# Reading a minibinder's interface with RNA 2',3'-cyclic phosphodiesterase

The surface this binder covers on bacterial RNA 2',3'-cyclic phosphodiesterase is made of strands and their neighboring loops. It is rich in arginines, with threonines and aromatic side chains among them. The binder is a helical protein of 88 residues.

Target sequence: MGIRSFLAFELPPEIREQIRAVSKELQKSNLPVRWVKVENIHLTIIFLGSVDEDTVDDIKEKVNLVVKRSPAFKIRLNAVGVFPHWRRPRVIWIGLNGDIDRLSNLRDELQKELKSLGFMPEKRPFRPHLTLGRFKGPLDRDEDMKWILDRYHGINSDLYYLNELILYKSDLKPGGPVYTKMATWPLRKENLGAAP

Starting binder sequence: SKVIEALREFERKLFESDGNLEYFPEFFKLFEPVDEAYVKGRDEEAERLFNERRDKLIEFLKKFIEESNDQDLKKIAKRILEMLEKEQ

This is the structural model for those sequences.
């Protein structure tokens, strides 16, 4: 059995604090949700699945080729949403605006390089989001979910930089997943905070 | 039914990893009516709805097995396909 691995951006502390505030308010609604620890919230780019330990260095080399000259990505929080549908939600998340097309291109370039190592590219559209929690069961009342989505239709968010791409190891523990950094790629920030 | 329970486990694991979220819209369309009937205790309706969707569910699972990097979830998908093939 290999190492369960994924590539994701780590969130800077200031955006984590905004996410914490939103999550704390949502938790007051008594939704049947297993909430993700804020420290574990991240922007997943590629799920690699089970990775042989011997392949990790090859993965690092391929990722470095793609990102070594990449500037950081500018994003902001957008709205709270759910997958797949508000009447039957399974995942509650915060959406993103900003350099979304650049992020999608990064995923495509990474998948192209990683294909030679046996990782199949995802063909479906990239849907960037920050998972806040996963539902444990059905809603007592559909109206609670609709009210929440209307309330969080727009989040007043500053512009933040995603500037650390991480190769994570995921270990499932009784208290939830534990993430370990296997590699980090810092990305250079631009001098101007232009809007997306 | 054992197949429906296995499909419910498959769906749950799709939701537990961000890496599998892109499969949700297609799988949800196929399975949601079956799951809703099953959860409500309407076993005969759930089986009928499942049988109506059987070929498309098989097609989805085969595509998932071919494309996914999630080896644990692919094992579940392969087991479901074996159960479906035995029921001919």
């Amino acid at each position: 059995m290999g190492i369960r691995s994924f590539l994701a951006f780590e969130l800077p502390p200031e955006i984590r604090e905004q996410i914490r505030a939103v999550s704390k308010e949502l938790q007051k609604s008594n939704l049947p949700v297993r909430w993700v620890k804020v420290e574990n919230i991240h922007l997943t780019i590629i799920f690699l699945g089970s990775v042989d330990e011997d392949t990790v260095d090859d993965i690092k080399e391929k990722v470095n080729l793609v990102v070594k000259r990449s500037p950081a990505f500018k994003i902001r929080l957008n709205a709270v949403g759910v997958f797949p549908h508000w009447r039957r939600p399974r995942v509650i998340w915060i959406g993103l605006n900003g350099d979304i097309d650049r992020l999608s291109n990064l995923r495509d370039e990474l998948q192209k390089e990683l294909k030679s190592l046996g990782f199949m590219p995802e063909k479906r559209p990239f849907r960037p989001h920050l998972t806040l929690g996963r539902f444990k069961g059905p809603l007592d009342r559909d109206e609670d979910m609709k009210w929440i989505l209307d309330r969080y239709h727009g989040i007043n968010s500053d512009l933040y930089y995603l500037n650390e791409l991480i190769l994570y190891k995921s270990d499932l523990k009784p208290g939830g997943p534990v993430y370990t950094k296997m590699a980090t790629w810092p990305l250079r920030k631009e001098n101007l905070g232009a809007a997306p | 039914s054992k197949v429906i329970e296995a499909l419910r486990e498959f769906e749950r694991k799709l939701f537990e990893s961000d890496g599998n979220l892109e499969y949700f819209p297609e799988f949800f369309k196929l399975f949601e009516p079956v799951d809703e009937a099953y959860v409500k205790g309407r076993d005969e309706e759930a089986e009928r709805l499942f049988n109506e969707r059987r070929d498309k569910l098989i097609e989805f699972l085969k595509k998932f097995i071919e494309e996914s990097n999630d080896q644990d979830l692919k094992k579940i998908a392969k087991r479901i396909l074996e159960m479906l093939e035995k029921e001919q």

All structures and shifts in binding described here come from a computer model's assessment of predicted interfaces, not from measurement. Each round makes one or more changes to the best design so far, and the changed residues always belong to the binder.

## Round 1

Q: What does E16→Q do in helix 1?

A: The calculation disfavors it, so the starting design stays. E16 makes a backbone hydrogen bond to target R134, which glutamine could also make, yet the variant cannot be placed reliably on the target. Losing a negative charge beside so many arginines may be the cause.

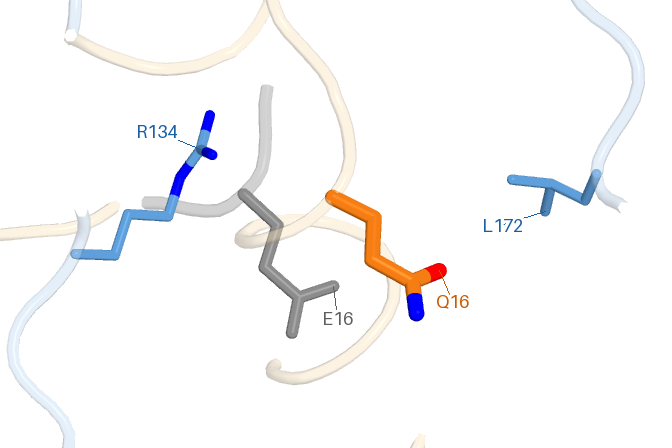
E16→Q near target R134 and L172, with the old side chain gray, the new one orange and the target's residues blue. In every panel, a dashed line is a polar contact in that particular model; the discussion ignores those that don't recur across predictions.

## Round 2

Q: How do F28→I and D35→T in helix 2 fare together with Q71→I in helix 4?

A: The combination is expected to hurt and is dropped. In the starting design, F28 rests against target P84 and R88, D35 forms a salt bridge with target R90, and Q71 hydrogen-bonds to the backbone of target S50. The changes remove an aromatic ring, a charge and an amide at once. With no dependable model of the new complex, none can be singled out.

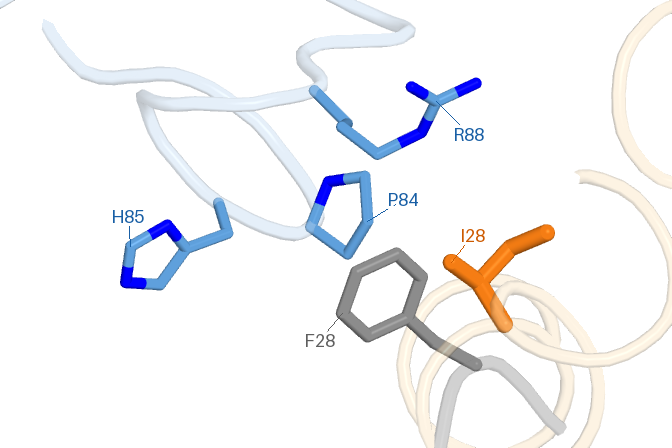
F28→I beside target P84, H85 and R88.

## Round 3

Q: What follows from N69→D, in the loop before helix 4?

A: It is disfavored by the calculation, and N69 remains. The asparagine hydrogen-bonds to the backbone of target F47 and M120 and lies against target L48 and F119. Aspartate has a similar shape, but its side chain cannot donate hydrogen bonds. That may matter here, although the variant's position is too uncertain to confirm it.

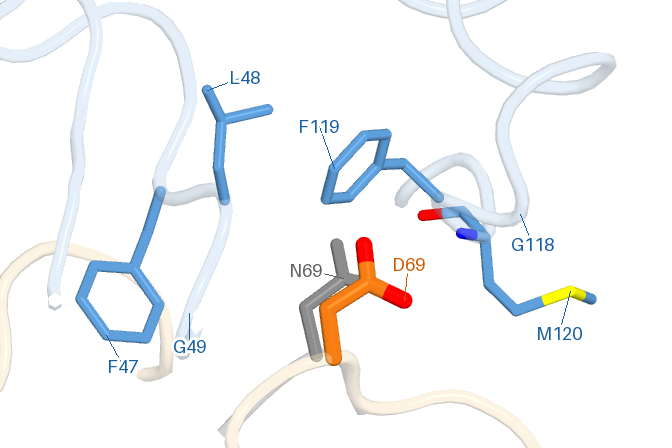
N69→D, overlaid on the earlier design's pose, with target F47, L48, F119 and M120.

## Round 4

Q: What is the effect of D18→Q, in the loop after helix 1?

A: This change is expected to hurt, so D18 stays. The aspartate hydrogen-bonds to target T44 and T131 and pairs with the charge of target R134, all on strands. The glutamine variant has no trustworthy predicted placement. A longer, neutral side chain probably suits this polar site less well.

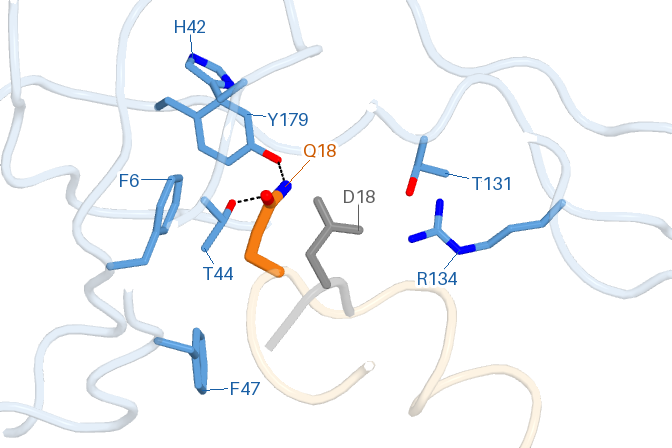
D18→Q among target H42, T44, T131 and R134.

## Round 5

Q: How does the loop change D70→M compare?

A: The calculation disfavors it, leaving the starting design as the best so far. D70 forms a salt bridge with target R4 and touches target F47. Methionine could in principle lie against the ring but cannot pair with the arginine. This is a plausible cost, though the model settles on no clear arrangement for the variant.

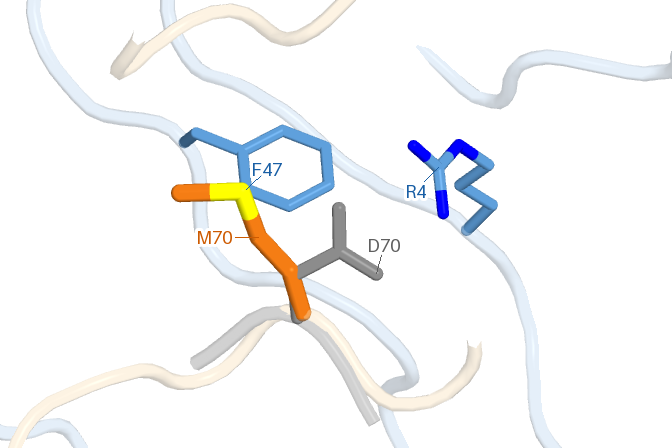
D70→M, overlaid on the earlier design's pose, with target R4 and F47.

## Round 6

Q: What happens with E22→P, near the start of helix 2?

A: It is strongly favored by the calculation and gives a new best design so far. E22 forms a salt bridge with target R107 and leans on target R124. Proline gives up that bridge, sits against target E122 and R124, and makes a backbone hydrogen bond to the latter. Elsewhere, binder F24 meets target R90, while binder E11 and D72 lose their bridges to target R90 and R4, respectively.

Proline often suits the first turn of a helix. It may steady this one while removing a negative charge near target E122.

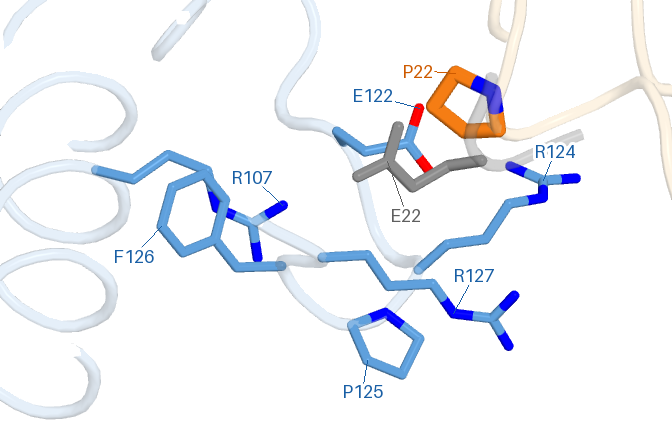
E22→P with target R107, E122 and R124.

## Round 7

Q: What does Y23→W do at the next position along?

A: It is expected to help and is carried forward with P22. Both rings lie against target R124, and tryptophan may offer the arginine a broader face, though the contacts do not establish this. Binder D35 gains a salt bridge with target R90 and binder E67 touches target K123, while P22 loses its backbone hydrogen bond.

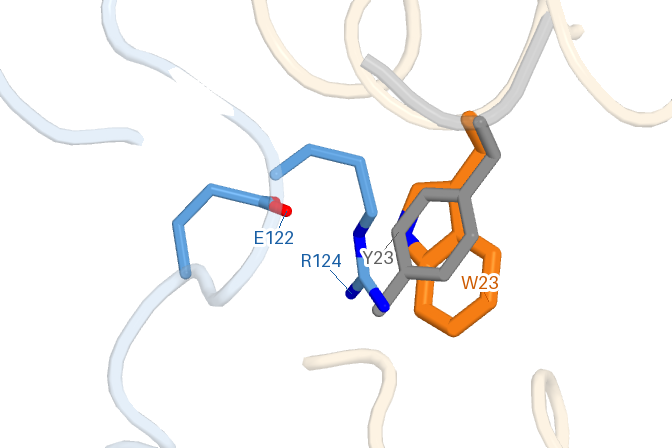
Y23→W beside target E122 and R124.

## Round 8

Q: How does V39→E, late in helix 2, turn out?

A: The calculation finds little difference, and V39 is retained. Valine has no lasting contact with the target, whereas glutamate forms a salt bridge with target R88. Binder E36 already pairs with that arginine in the starting design, so another acid may add little.

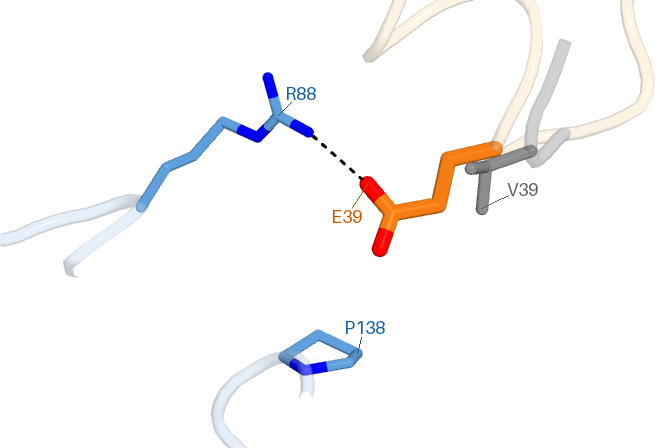
V39→E near target R88 and P138.

## Round 9

Q: What comes of P22→E now that W23 is present?

A: It is expected to hurt a great deal, so proline stays. Glutamate restores the salt bridge with target R107 and still touches target E122 and R124, but it puts its negative charge close to that of E122. Binder D72 regains its bridge to target R4, and binder N69 loses contact with target L48. As in round 6, repulsion or a more flexible backbone appears to outweigh the extra salt bridges.

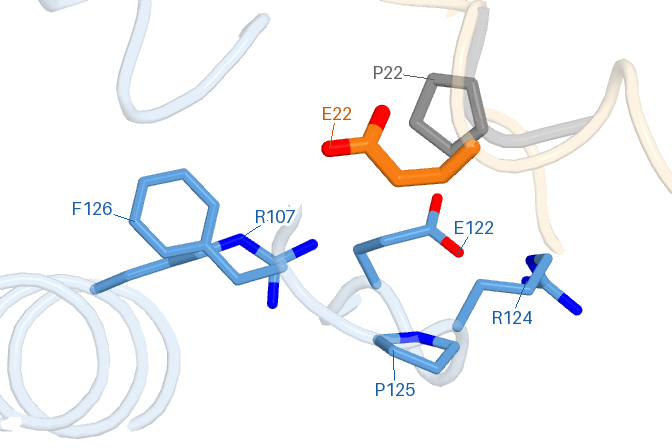
P22→E with target R107, E122 and R124.

## Round 10

Q: How does the calculation treat D18→Y?

A: It strongly disfavors the change, and D18 is kept. Tyrosine puts a bulky, neutral ring where a small acid engages target T44, T131 and R134, and no reliable complex emerges. Taken with the glutamine result, this suggests the site prefers a short, negative side chain, although neither round separates size from charge.

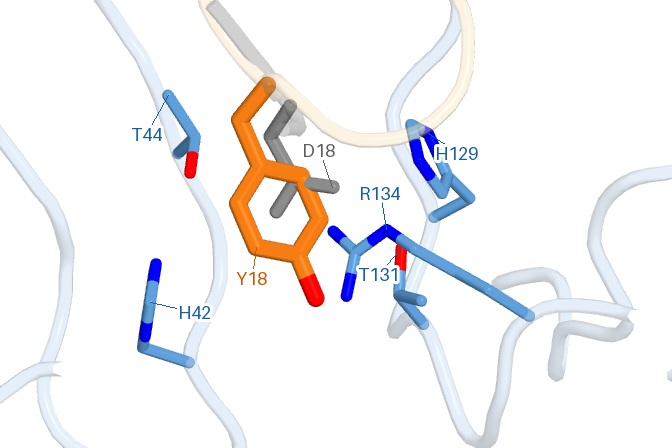
D18→Y, overlaid on the earlier design's pose, with target T44, T131 and R134.

## Round 11

Q: What is the joint effect of S17→E in the first loop, P25→L in helix 2 and D43→K in helix 3?

A: The set is favored by the calculation, and all three join the best design so far. S17 only grazes target R4 and R134, whereas E17 forms a salt bridge with R4 and rests on target F47. P25 makes no steady contact, while L25 reaches target P84 and R127 and may also make the helix more regular. Binder position 43 has no steady contact before or after.

Binder F15, E16 and L21 gain contacts with target R134, R34 and R127, respectively, while binder E32 and E67 lose bridges to target R88 and K123. E17 and L25 are plausible contributors, but their shares are unknown.

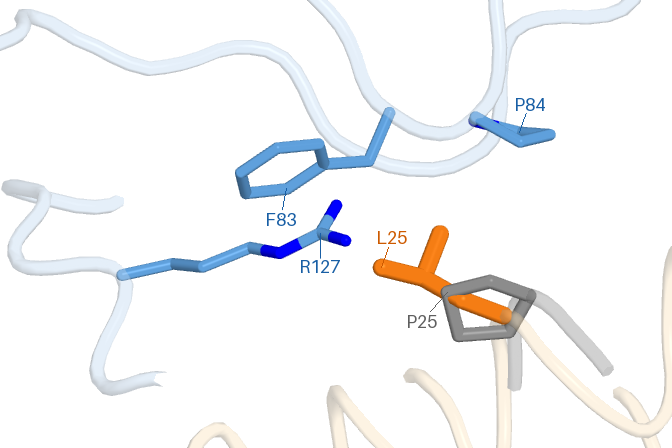
P25→L beside target F83, P84 and R127.

## Round 12

Q: Where do E16→D, P22→S and F24→Y lead when combined?

A: Together they are expected to hurt, and none is kept. D16 holds the salt bridge with target R34 but loses the backbone hydrogen bond to target R134. S22 touches target R124 but no longer E122. Y24 adds a hydrogen bond to target R90 while giving up phenylalanine's contacts with target F83 and P84.

Among other shifts, binder D18 loses its hydrogen bond to target T44 and binder F15 leaves target V91. The fit seems looser in several places, with no single change isolated as the cause.

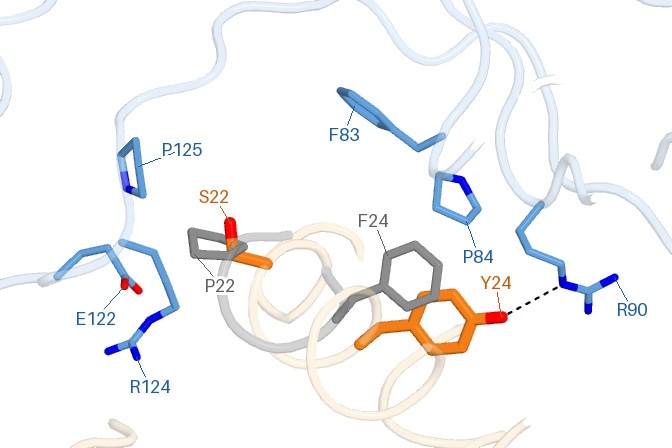
F24→Y and P22→S with target F83, P84, R90, E122 and R124.

## Round 13

Q: What does W23→Y do in this background?

A: It is expected neither to help nor to hurt, so W23 stays. Either ring lies against target R124. Binder E32 regains its bridge to target R88, and binder N69 packs less against target M120. The contacts do not explain the contrast with round 7, and tryptophan's advantage may depend on the surrounding sequence.

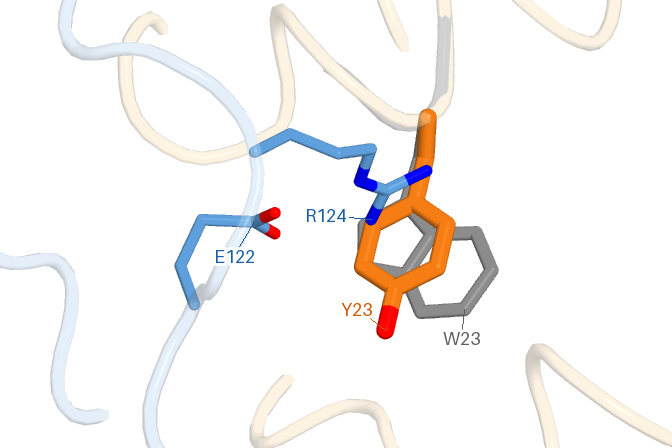
W23→Y beside target E122 and R124.

## Round 14

Q: How does L25→Y fare in helix 2?

A: The calculation disfavors it, and leucine remains. Tyrosine touches the same target residues, P84 and R127, but binder L21 loses contact with target R127 and binder F28 with target H85. The larger ring may push its neighbors out of place.

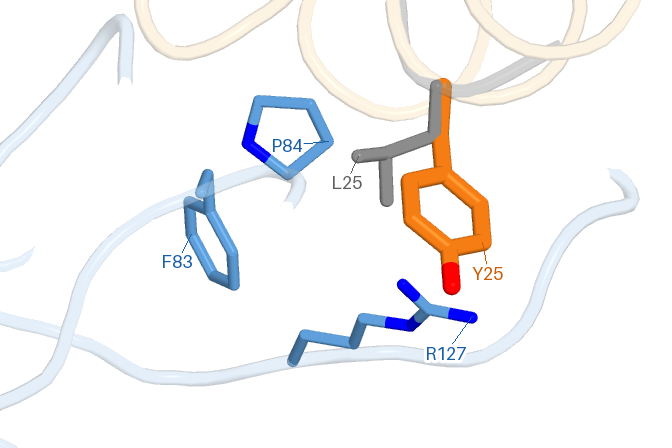
L25→Y among target F83, P84 and R127.

## Round 15

Q: What results from E67→D in helix 3?

A: The prediction is essentially unchanged, and E67 is retained. In this design either acid only brushes target M120, so shortening the side chain probably costs little. Binder K63 no longer sits near the like charge of target R124, with no evident benefit.

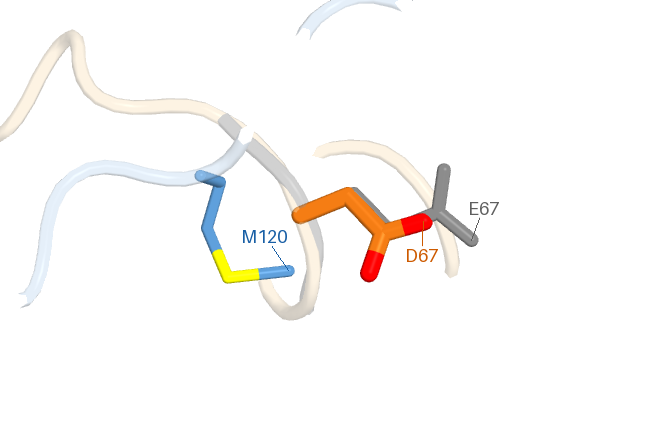
E67→D near target M120.

## Round 16

Q: What happens when E11→A in helix 1 accompanies L21→Y and W23→F in helix 2?

A: The trio is disfavored by the calculation and is set aside. A11 cannot keep glutamate's salt bridge with target R90. Y21 retains leucine's contacts with target F83 and R127, reaches target H129, and hydrogen-bonds to the backbone of target P125 and R127. F23 still rests on target R124.

Binder N69 gains a hydrogen bond to the backbone of target F47, but binder D18 loses hold of target T44 and binder F24 leaves target F83. The losses may outweigh the gains, though no one change can be blamed.

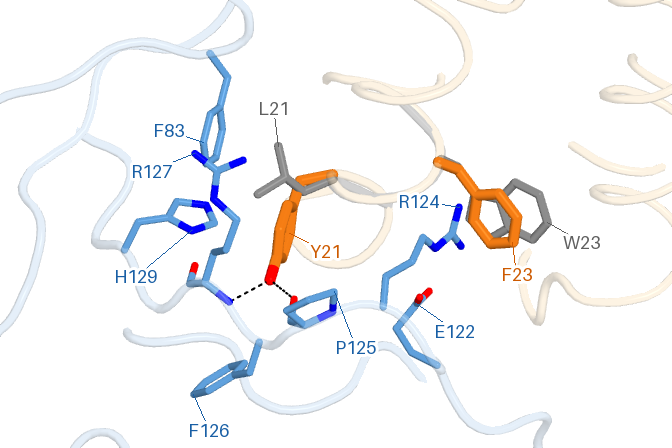
L21→Y and W23→F with target F83, R124, P125, R127 and H129.

## The design and its target

The best design overall comes from round 11 and carries S17→E, E22→P, Y23→W, P25→L and D43→K. The calculation strongly favors it over the start and predicts its interface with confidence.

Final binder sequence: SKVIEALREFERKLFEEDGNLPWFLEFFKLFEPVDEAYVKGRKEEAERLFNERRDKLIEFLKKFIEESNDQDLKKIAKRILEMLEKEQ

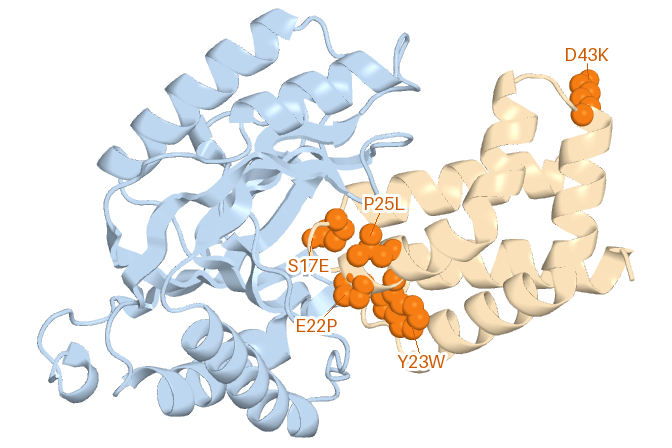
The whole final complex, with the target pale blue, the binder pale orange and the side chains that differ from the start as orange spheres.

The predictions favor well-placed acids facing the target's arginines. Single changes support binder D18 against target T44, T131 and R134, binder E16 near target R34 and R134, and binder D70 beside target R4. Binder E17 fits this pattern but is tested only in combination. At binder position 69, which meets the target's backbone, an amide is preferred to an acid.

Along binder helix 2, the predictions favor close packing: proline at 22 beside target E122, an aromatic ring at 23 against target R124, and leucine over tyrosine at 25 by target P84 and R127. Binder L21, F24 and F28 cover the patch around target F83 and P84, though none is tested alone.

The calculation argues most strongly against glutamate at binder position 22 and a bulky, neutral ring at 18. It also suggests avoiding larger side chains that displace their neighbors, and expecting little from an extra salt bridge at binder position 39.